Q: The target is the S1 motif domain of small ribosomal subunit protein bS1 from Rickettsia typhi: GTIIKAPIRNITDFGIFVVLGNNMDGMIHEGDISWEDNGTDLLKSYKKGDEIECKVLAINFEKEQVSLGIK

The starting binder is a nanobody, numbered sequentially: EVQLVESGGGVVQPGGSLRLSCAASGFSISLYWMYWYRQAAGIERELIARIGVGGNTYYVDSVKGRFTISRDNSENTMYLQMNSLRAEDTGLYYCAKLDWDESRGSELIWGQGTLVTVSS

The predicted pose of the binder on its target:
């Protein structure tokens, strides 16, 4: 549930990759961007380099991957 | 090794119900976005439902109110409850796991599918 701010590295059809450091990959899935079912359309409003405030949803320590959400 | 095995398909009359299962091994379903797709003959696979790490769900309009996606993390199994089935729901149903990589992007890892036939 930790809140962090991270810059956007890349935007794909499945979601937004963010820079976390420490060899950790972070992604905000398009379904975790909004309370509503319009997350895919909201992807178009973000761009590389924007800083985004996000919440840690889960950490996969074996893969060094962090699933993130907006809120 | 990652494996997804669908089950629960069969032949059912219109208006009937089926519950599909997607048993996962080699990873924890609680850590990934999981999907159900279906494929009718001669058509590309289409997304029908998905469930996220945080529990968010999505359904395409054609199945809203009739299908329910869920998962049981202790059984490492995802489910699709299908009610009020129609002939157009006939197809091969696949579960999938989102596998993502910052440098390569994202891809789905697929199960082998379970056949659902809705006919009178």
């Amino acid at each position: 549930g930790t809140i962090i701010k991270a810059p956007i590295r890349n935007i794909t059809d499945f979601g937004i990759f963010v820079v976390l450091g420490n060899n950790m990959d972070g992604m905000i899935h398009e379904g975790d961007i909004s309370w509503e079912d319009n997350g895919t359309d909201l992807l178009k409003s973000y761009k590389k380099g924007d800083e985004i405030e996000c919440k840690v949803l889960a950490i996969n320590f074996e893969k060094e991957q962090v699933s993130l959400g907006i809120k | 090794e990652v494996q997804l095995v669908e089950s629960g398909g069969g032949v059912v009359q219109p208006g009937g119900s089926l519950r599909l299962s997607c048993a996962a091994s080699g990873f924890s379903i609680s850590l990934y976005w999981m999907y159900w797709y279906r494929q009718a003959a001669g058509i590309e696979r289409e997304l029908i439902a998905r469930i996220g790490v945080g529990g968010n769900t999505y359904y395409v309009d054609s199945v809203k109110g009739r299908f329910t996606i869920s998962r049981d993390n202790s059984e490492n199994t995802m489910y699709l409850q299908m009610n009020s089935l129609r002939a157009e729901d006939t197809g091969l149903y696949y579960c999938a796991k989102l596998d993502w990589d910052e440098s390569r992007g994202s891809e789905l890892i697929w199960g082998q599918g379970t056949l659902v036939t809705v006919s009178s």

A: Every structure and outcome here is a model's prediction, not an experimental result.

Q: Is the candidate with V53L and S106M a better binder than its parent, the starting design?

A: No, they are predicted to be on par. In CDR3, M106 keeps target F14 and adds G15, F17 and M27. In CDR2, L53 leaves target L57, and binder N56 loses its hydrogen bond to target D32, so gains and losses may cancel.

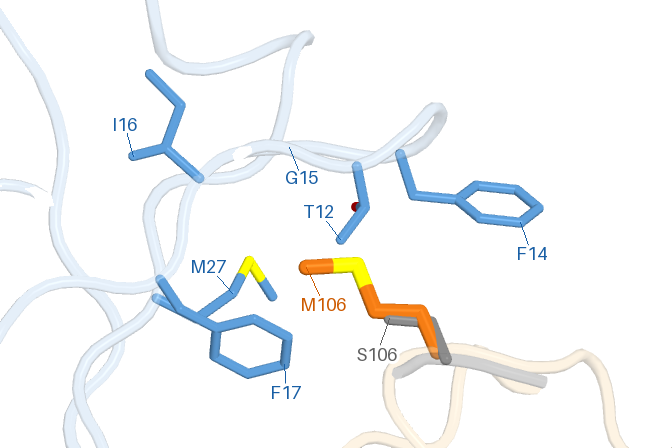
S106M is shown near target F14, F17 and M27, with the old side chain gray, the new one orange and target residues blue. Dashes in these pictures mark polar contacts in a single prediction; the text follows the consensus of the predictions, so the two can differ.

Q: True or false: Y32D, D101S and E102M change binding very little.

A: True, as modelled. Binder position 32 in CDR1 loses its hydrogen bond to target N60. M102 gives up a salt bridge with target R9, but removes a negative charge beside target D25 and gains a backbone hydrogen bond there, perhaps an even trade.

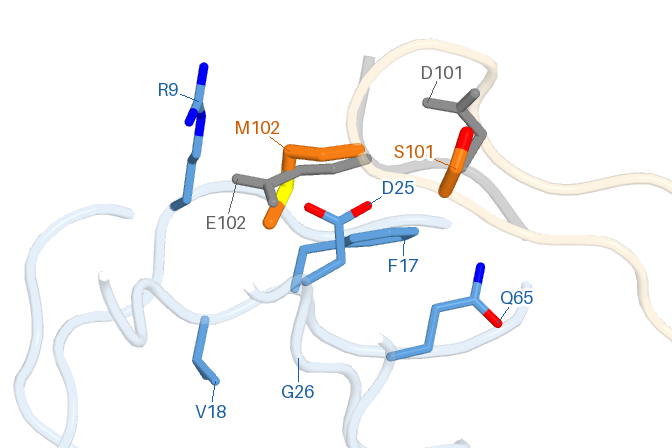
E102M and D101S appear with target R9, F17 and D25.

Q: Do V53T, L98W and S106K make a tighter or looser binder?

A: Looser, by prediction. The parent's V53 touches target L57, while its L98 and S106 rest against target F14. Bulk or charge may suit that ring poorly, but the candidate cannot be placed reliably.

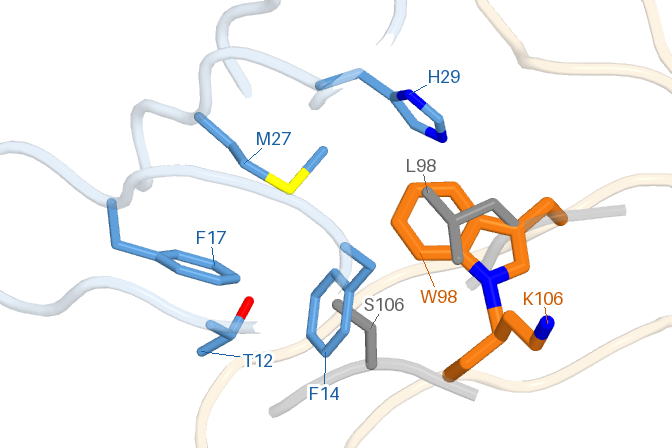
L98W and S106K appear with target F14, F17 and M27.

Q: Would W33N, W100N and E102R be worth keeping?

A: No, predicted binding declines. The parent's W33 lies against target H29, G31 and D32, and its W100 spans a patch including target F17, M27 and V66. Losing both rings and reversing the charge facing target R9 could each hurt, though the new arrangement is uncertain.

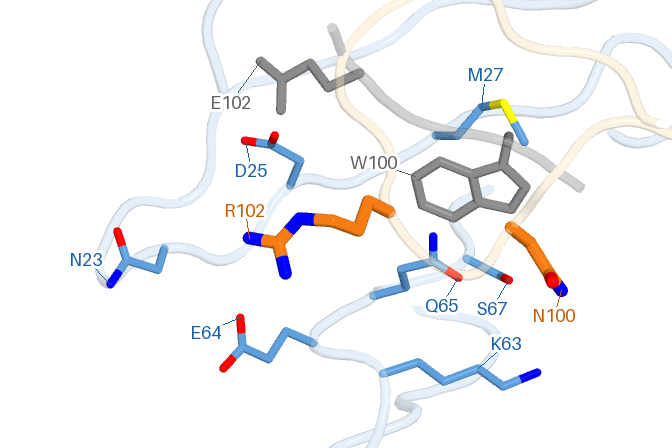
W100N and E102R appear with target D25, M27 and Q65.

Q: How does the candidate with L31Y, W33D and Y35S compare in affinity?

A: It is predicted to fall short of the parent, with no dependable structure. These CDR1 substitutions remove the side chains that hydrogen-bond to target D32 and H29, and an aspartate at binder position 33 might repel target D32.

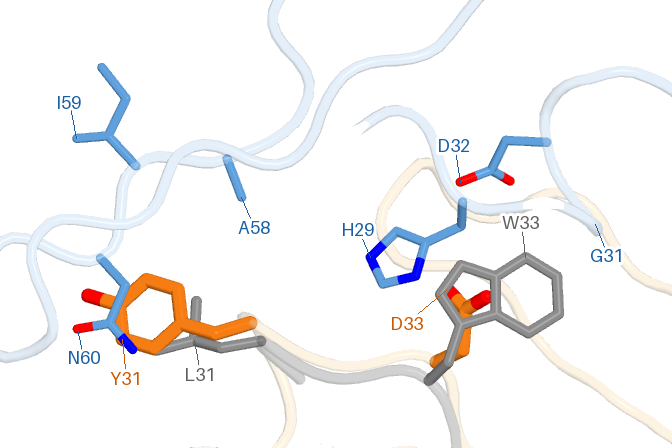
W33D and L31Y appear with target H29, D32 and N60.

Q: Do W33M, G54T and L98F make a better binder?

A: No, a poorer one in the prediction. Methionine cannot supply the tryptophan's hydrogen bond to target D32, and phenylalanine may crowd target F14. Without a trustworthy complex, both remain guesses.

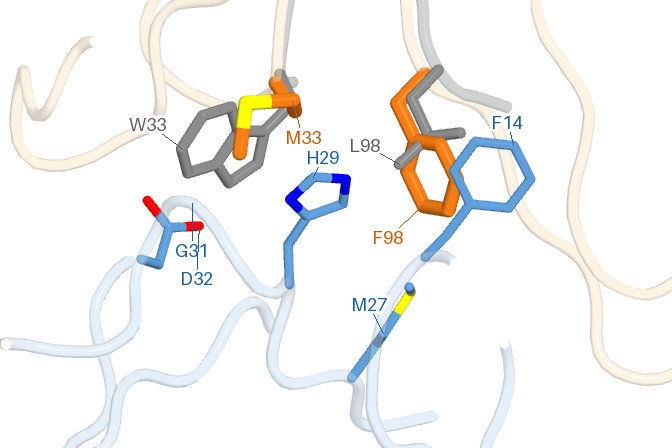
W33M and L98F appear with target F14, H29 and D32.

Q: True or false: Y35H and R50H leave binding much the same.

A: True, as computed. The histidines lose a hydrogen bond to target H29 and a salt bridge to target E30, and contacts with target G31 and D37 also go. Binder W100 gains target F14, but that hardly explains the tolerance.

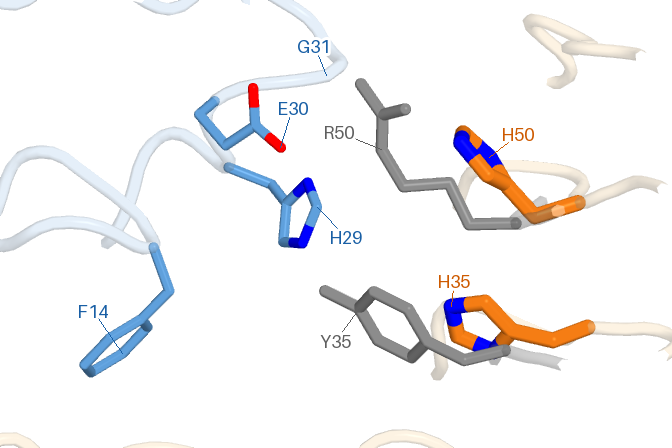
R50H and Y35H appear with target H29 and E30.

Q: Is binding tighter or looser with Y35R and D101T?

A: It is predicted to be looser, with the geometry unresolved. The parent's Y35 hydrogen-bonds to target H29, while its D101 has no lasting contact. Since histidine is tolerated at 35, arginine's length or charge may matter more than that bond.

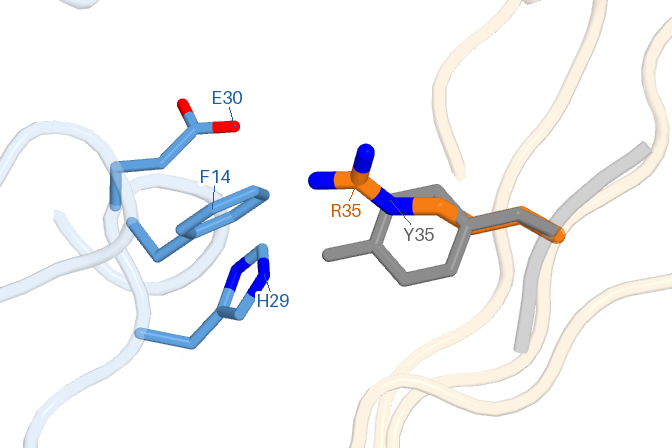
Y35R appears with target F14, H29 and E30.

Q: Are Y58F, E102N and S106A worth adopting?

A: Yes, predicted binding improves greatly, and this becomes the parent. N102 trades the salt bridge with target R9 for hydrogen bonds to target D25, plausibly also relieving repulsion. F58 adds target G31, A106 keeps target F14, and binder R50 replaces binder K64 in pairing with target D37. No single substitution can be credited.

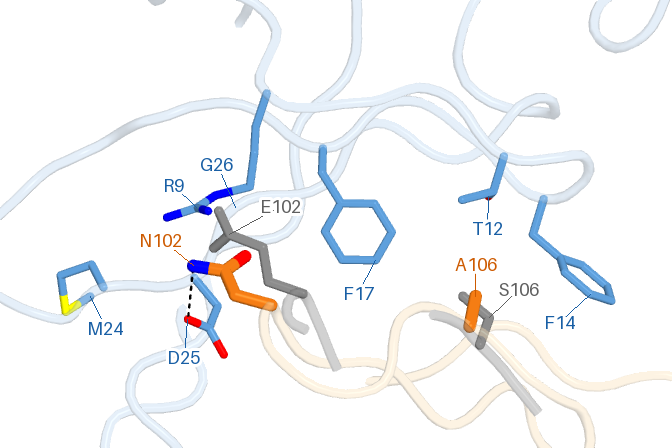
E102N and S106A appear with target R9, F14 and D25.

Q: How does adding L31M and N102L compare with this parent?

A: It falls short in predicted affinity. M31 touches target N60 as leucine does. L102 gains target F17 and keeps the backbone hydrogen bond to target D25, but loses the side-chain one, which may be the cost.

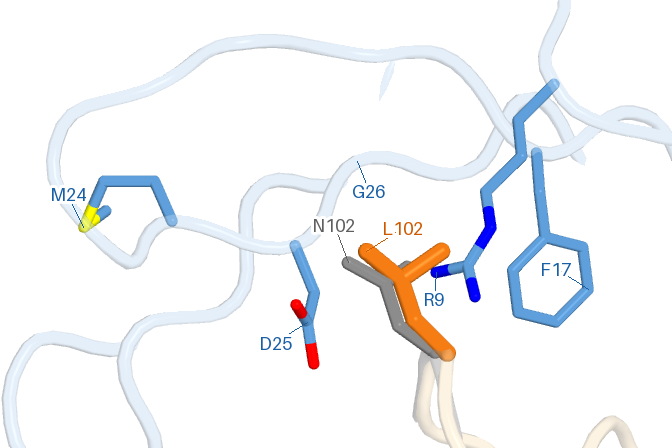
N102L appears with target R9, F17 and D25.

Q: Is the candidate with R50Y and L98I a better binder?

A: No, it is predicted to be far poorer. I98 still meets target F14, but Y50 lies against target H29 and G31 instead of pairing with E30 and D37. Binder F58 and N102 lose contacts too. Histidine at 50 is tolerated in the starting design, so lost charge may be only part of the reason.

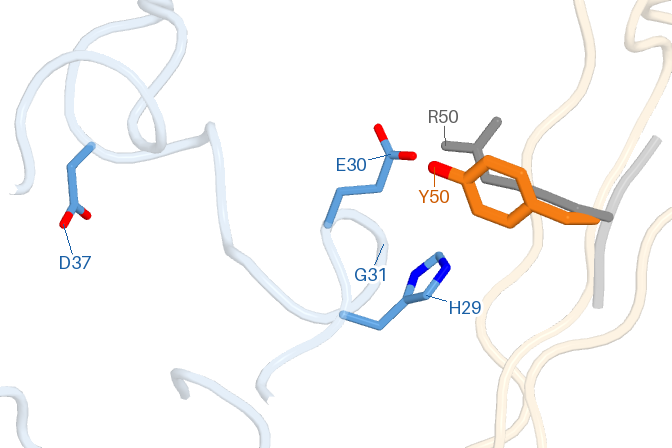
R50Y appears with target H29, E30, G31 and D37.

Q: True or false: G54V, D101R and N102L make little difference.

A: False; predicted binding improves, and all three carry forward. V54 gains hydrophobic contact with target L57. Where aspartate only grazes the surface, R101 forms a salt bridge with target D25 and hydrogen bonds to the backbone of target K63 and E64. L102 again swaps a hydrogen bond for target F17, perhaps affordable now that arginine partners target D25.

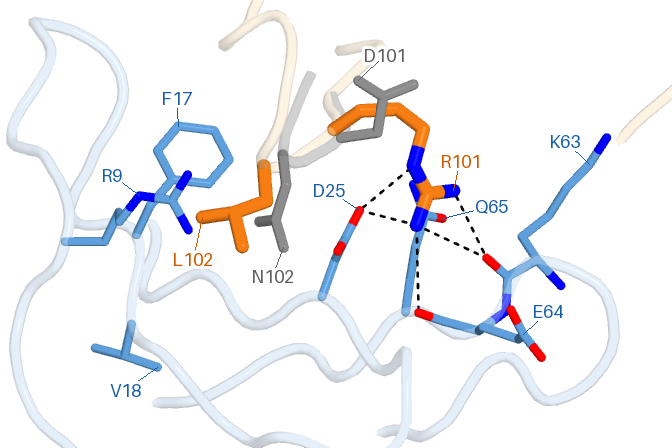
N102L and D101R appear with target F17, D25, K63 and E64.

Q: Do L31H, Y32E and R101H tighten or loosen binding?

A: They loosen it sharply in the model. H31 shifts from target N60 to A58, and E32 loses the hydrogen bonds to target N60 and Q65. H101, shorter and mostly neutral, loses arginine's salt bridge and hydrogen bonds. These polar losses probably add up.

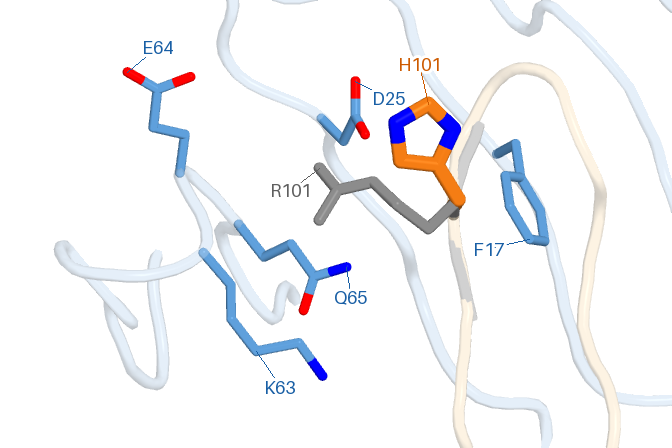
R101H appears with target D25, K63 and E64.

Q: Would R50E, L98P and L108V be worth keeping?

A: No, computed binding declines steeply, and no reliable complex emerges. Glutamate could repel target E30, the partner of the parent's R50. Both replaced leucines touch target F14, and proline may also distort CDR3.

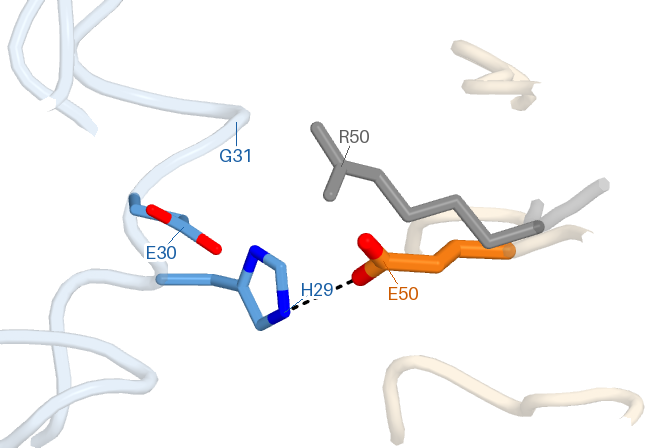
R50E appears with target H29, E30 and G31.

Q: How does the candidate with L31M and T57A compare?

A: It outperforms the parent in predicted affinity and replaces it. M31 still touches target N60, and binder position 57 has no stable contact either way. Binder R50 regains its salt bridge with target D37, possibly an indirect effect. L31M also occurs in a losing candidate, so the cause is unclear.

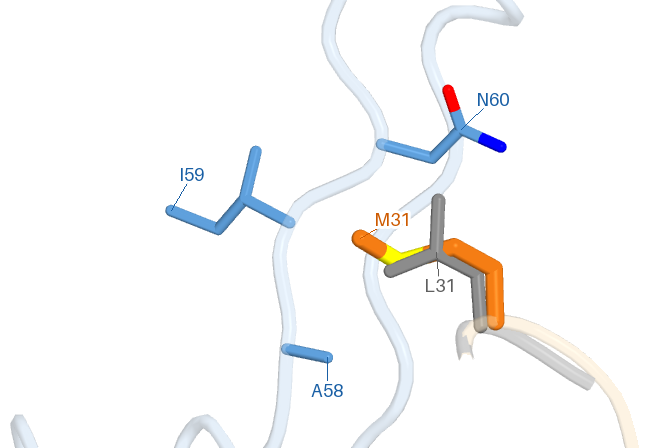
L31M appears with target A58, I59 and N60.

Q: Do W33R, F58S and L102Y give a better binder?

A: No, a much poorer one by prediction, with no settled placement. The parent's W33 hydrogen-bonds to target H29 and D32, and its F58 covers target G31, E36 and D37. Removing both rings may undo that packing, and tyrosine might crowd target R9 and F17.

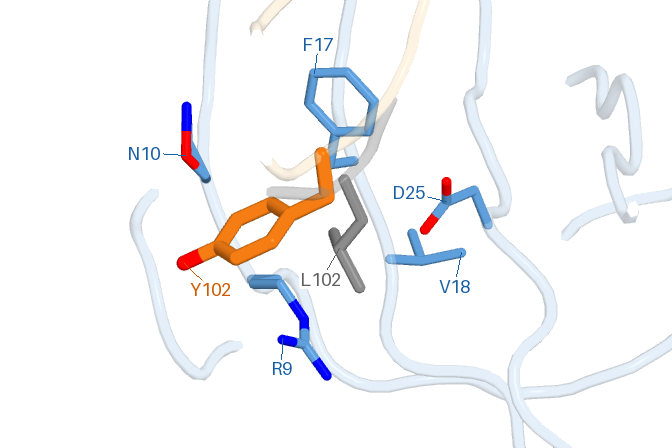
L102Y appears with target R9, F17 and D25.

Q: True or false: Y59D, W100S and A106S barely change binding.

A: False; predicted binding deteriorates greatly. S100 keeps target F17, M27 and the backbone hydrogen bond to Q65, but loses the rest of tryptophan's broad footprint, and binder R101 loses contacts too. That seems the likeliest cause, since S106 still meets target F14 and D59 only skims target D37.

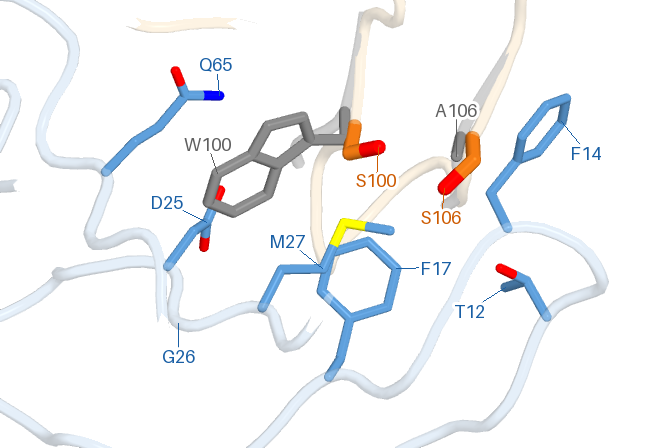
W100S and A106S appear with target F14, F17, M27 and Q65.

Q: Which design is best overall?

A: The one carrying L31M, G54V, T57A, Y58F, D101R, E102L and S106A, predicted to bind far better than the start through a confidently modelled interface: EVQLVESGGGVVQPGGSLRLSCAASGFSISMYWMYWYRQAAGIERELIARIGVVGNAFYVDSVKGRFTISRDNSENTMYLQMNSLRAEDTGLYYCAKLDWRLSRGAELIWGQGTLVTVSS

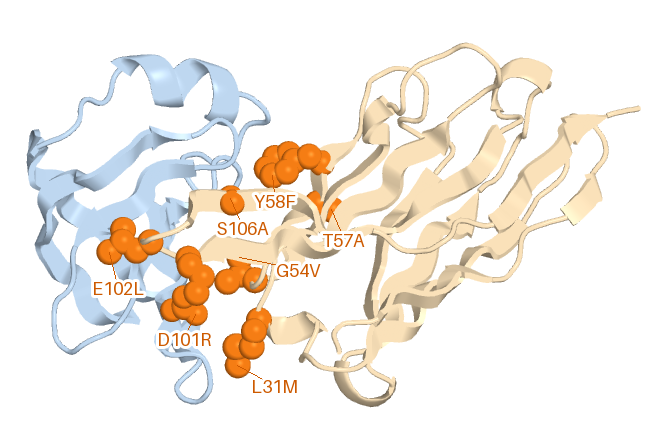
The whole complex shows the target in pale blue and the binder in pale orange, with side chains that differ from the start as orange spheres.

Q: What does this target want from a binder?

A: The predictions favor large aromatic anchors: binder W100 across target F17, M27 and V66, W33 at target H29 and D32, and F58 against target G31, E36 and D37. Modest hydrophobic side chains complete the packing, with binder L98, A106 and L108 around target F14, V54 on target L57, and M31 on target N60.

They also favor positive charge facing the target's acids, with binder R101 at target D25 and R50 at target E30 and D37. Binder Y32 supplies hydrogen bonds to target N60 and Q65. Binder position 102 does best uncharged, as asparagine or, alongside R101, as leucine.

Candidates that replace either tryptophan or L98 are all predicted to bind worse, and acids facing target E30 or D32 look unfavorable. Because the substitutions come in groups, each single-position preference remains an inference.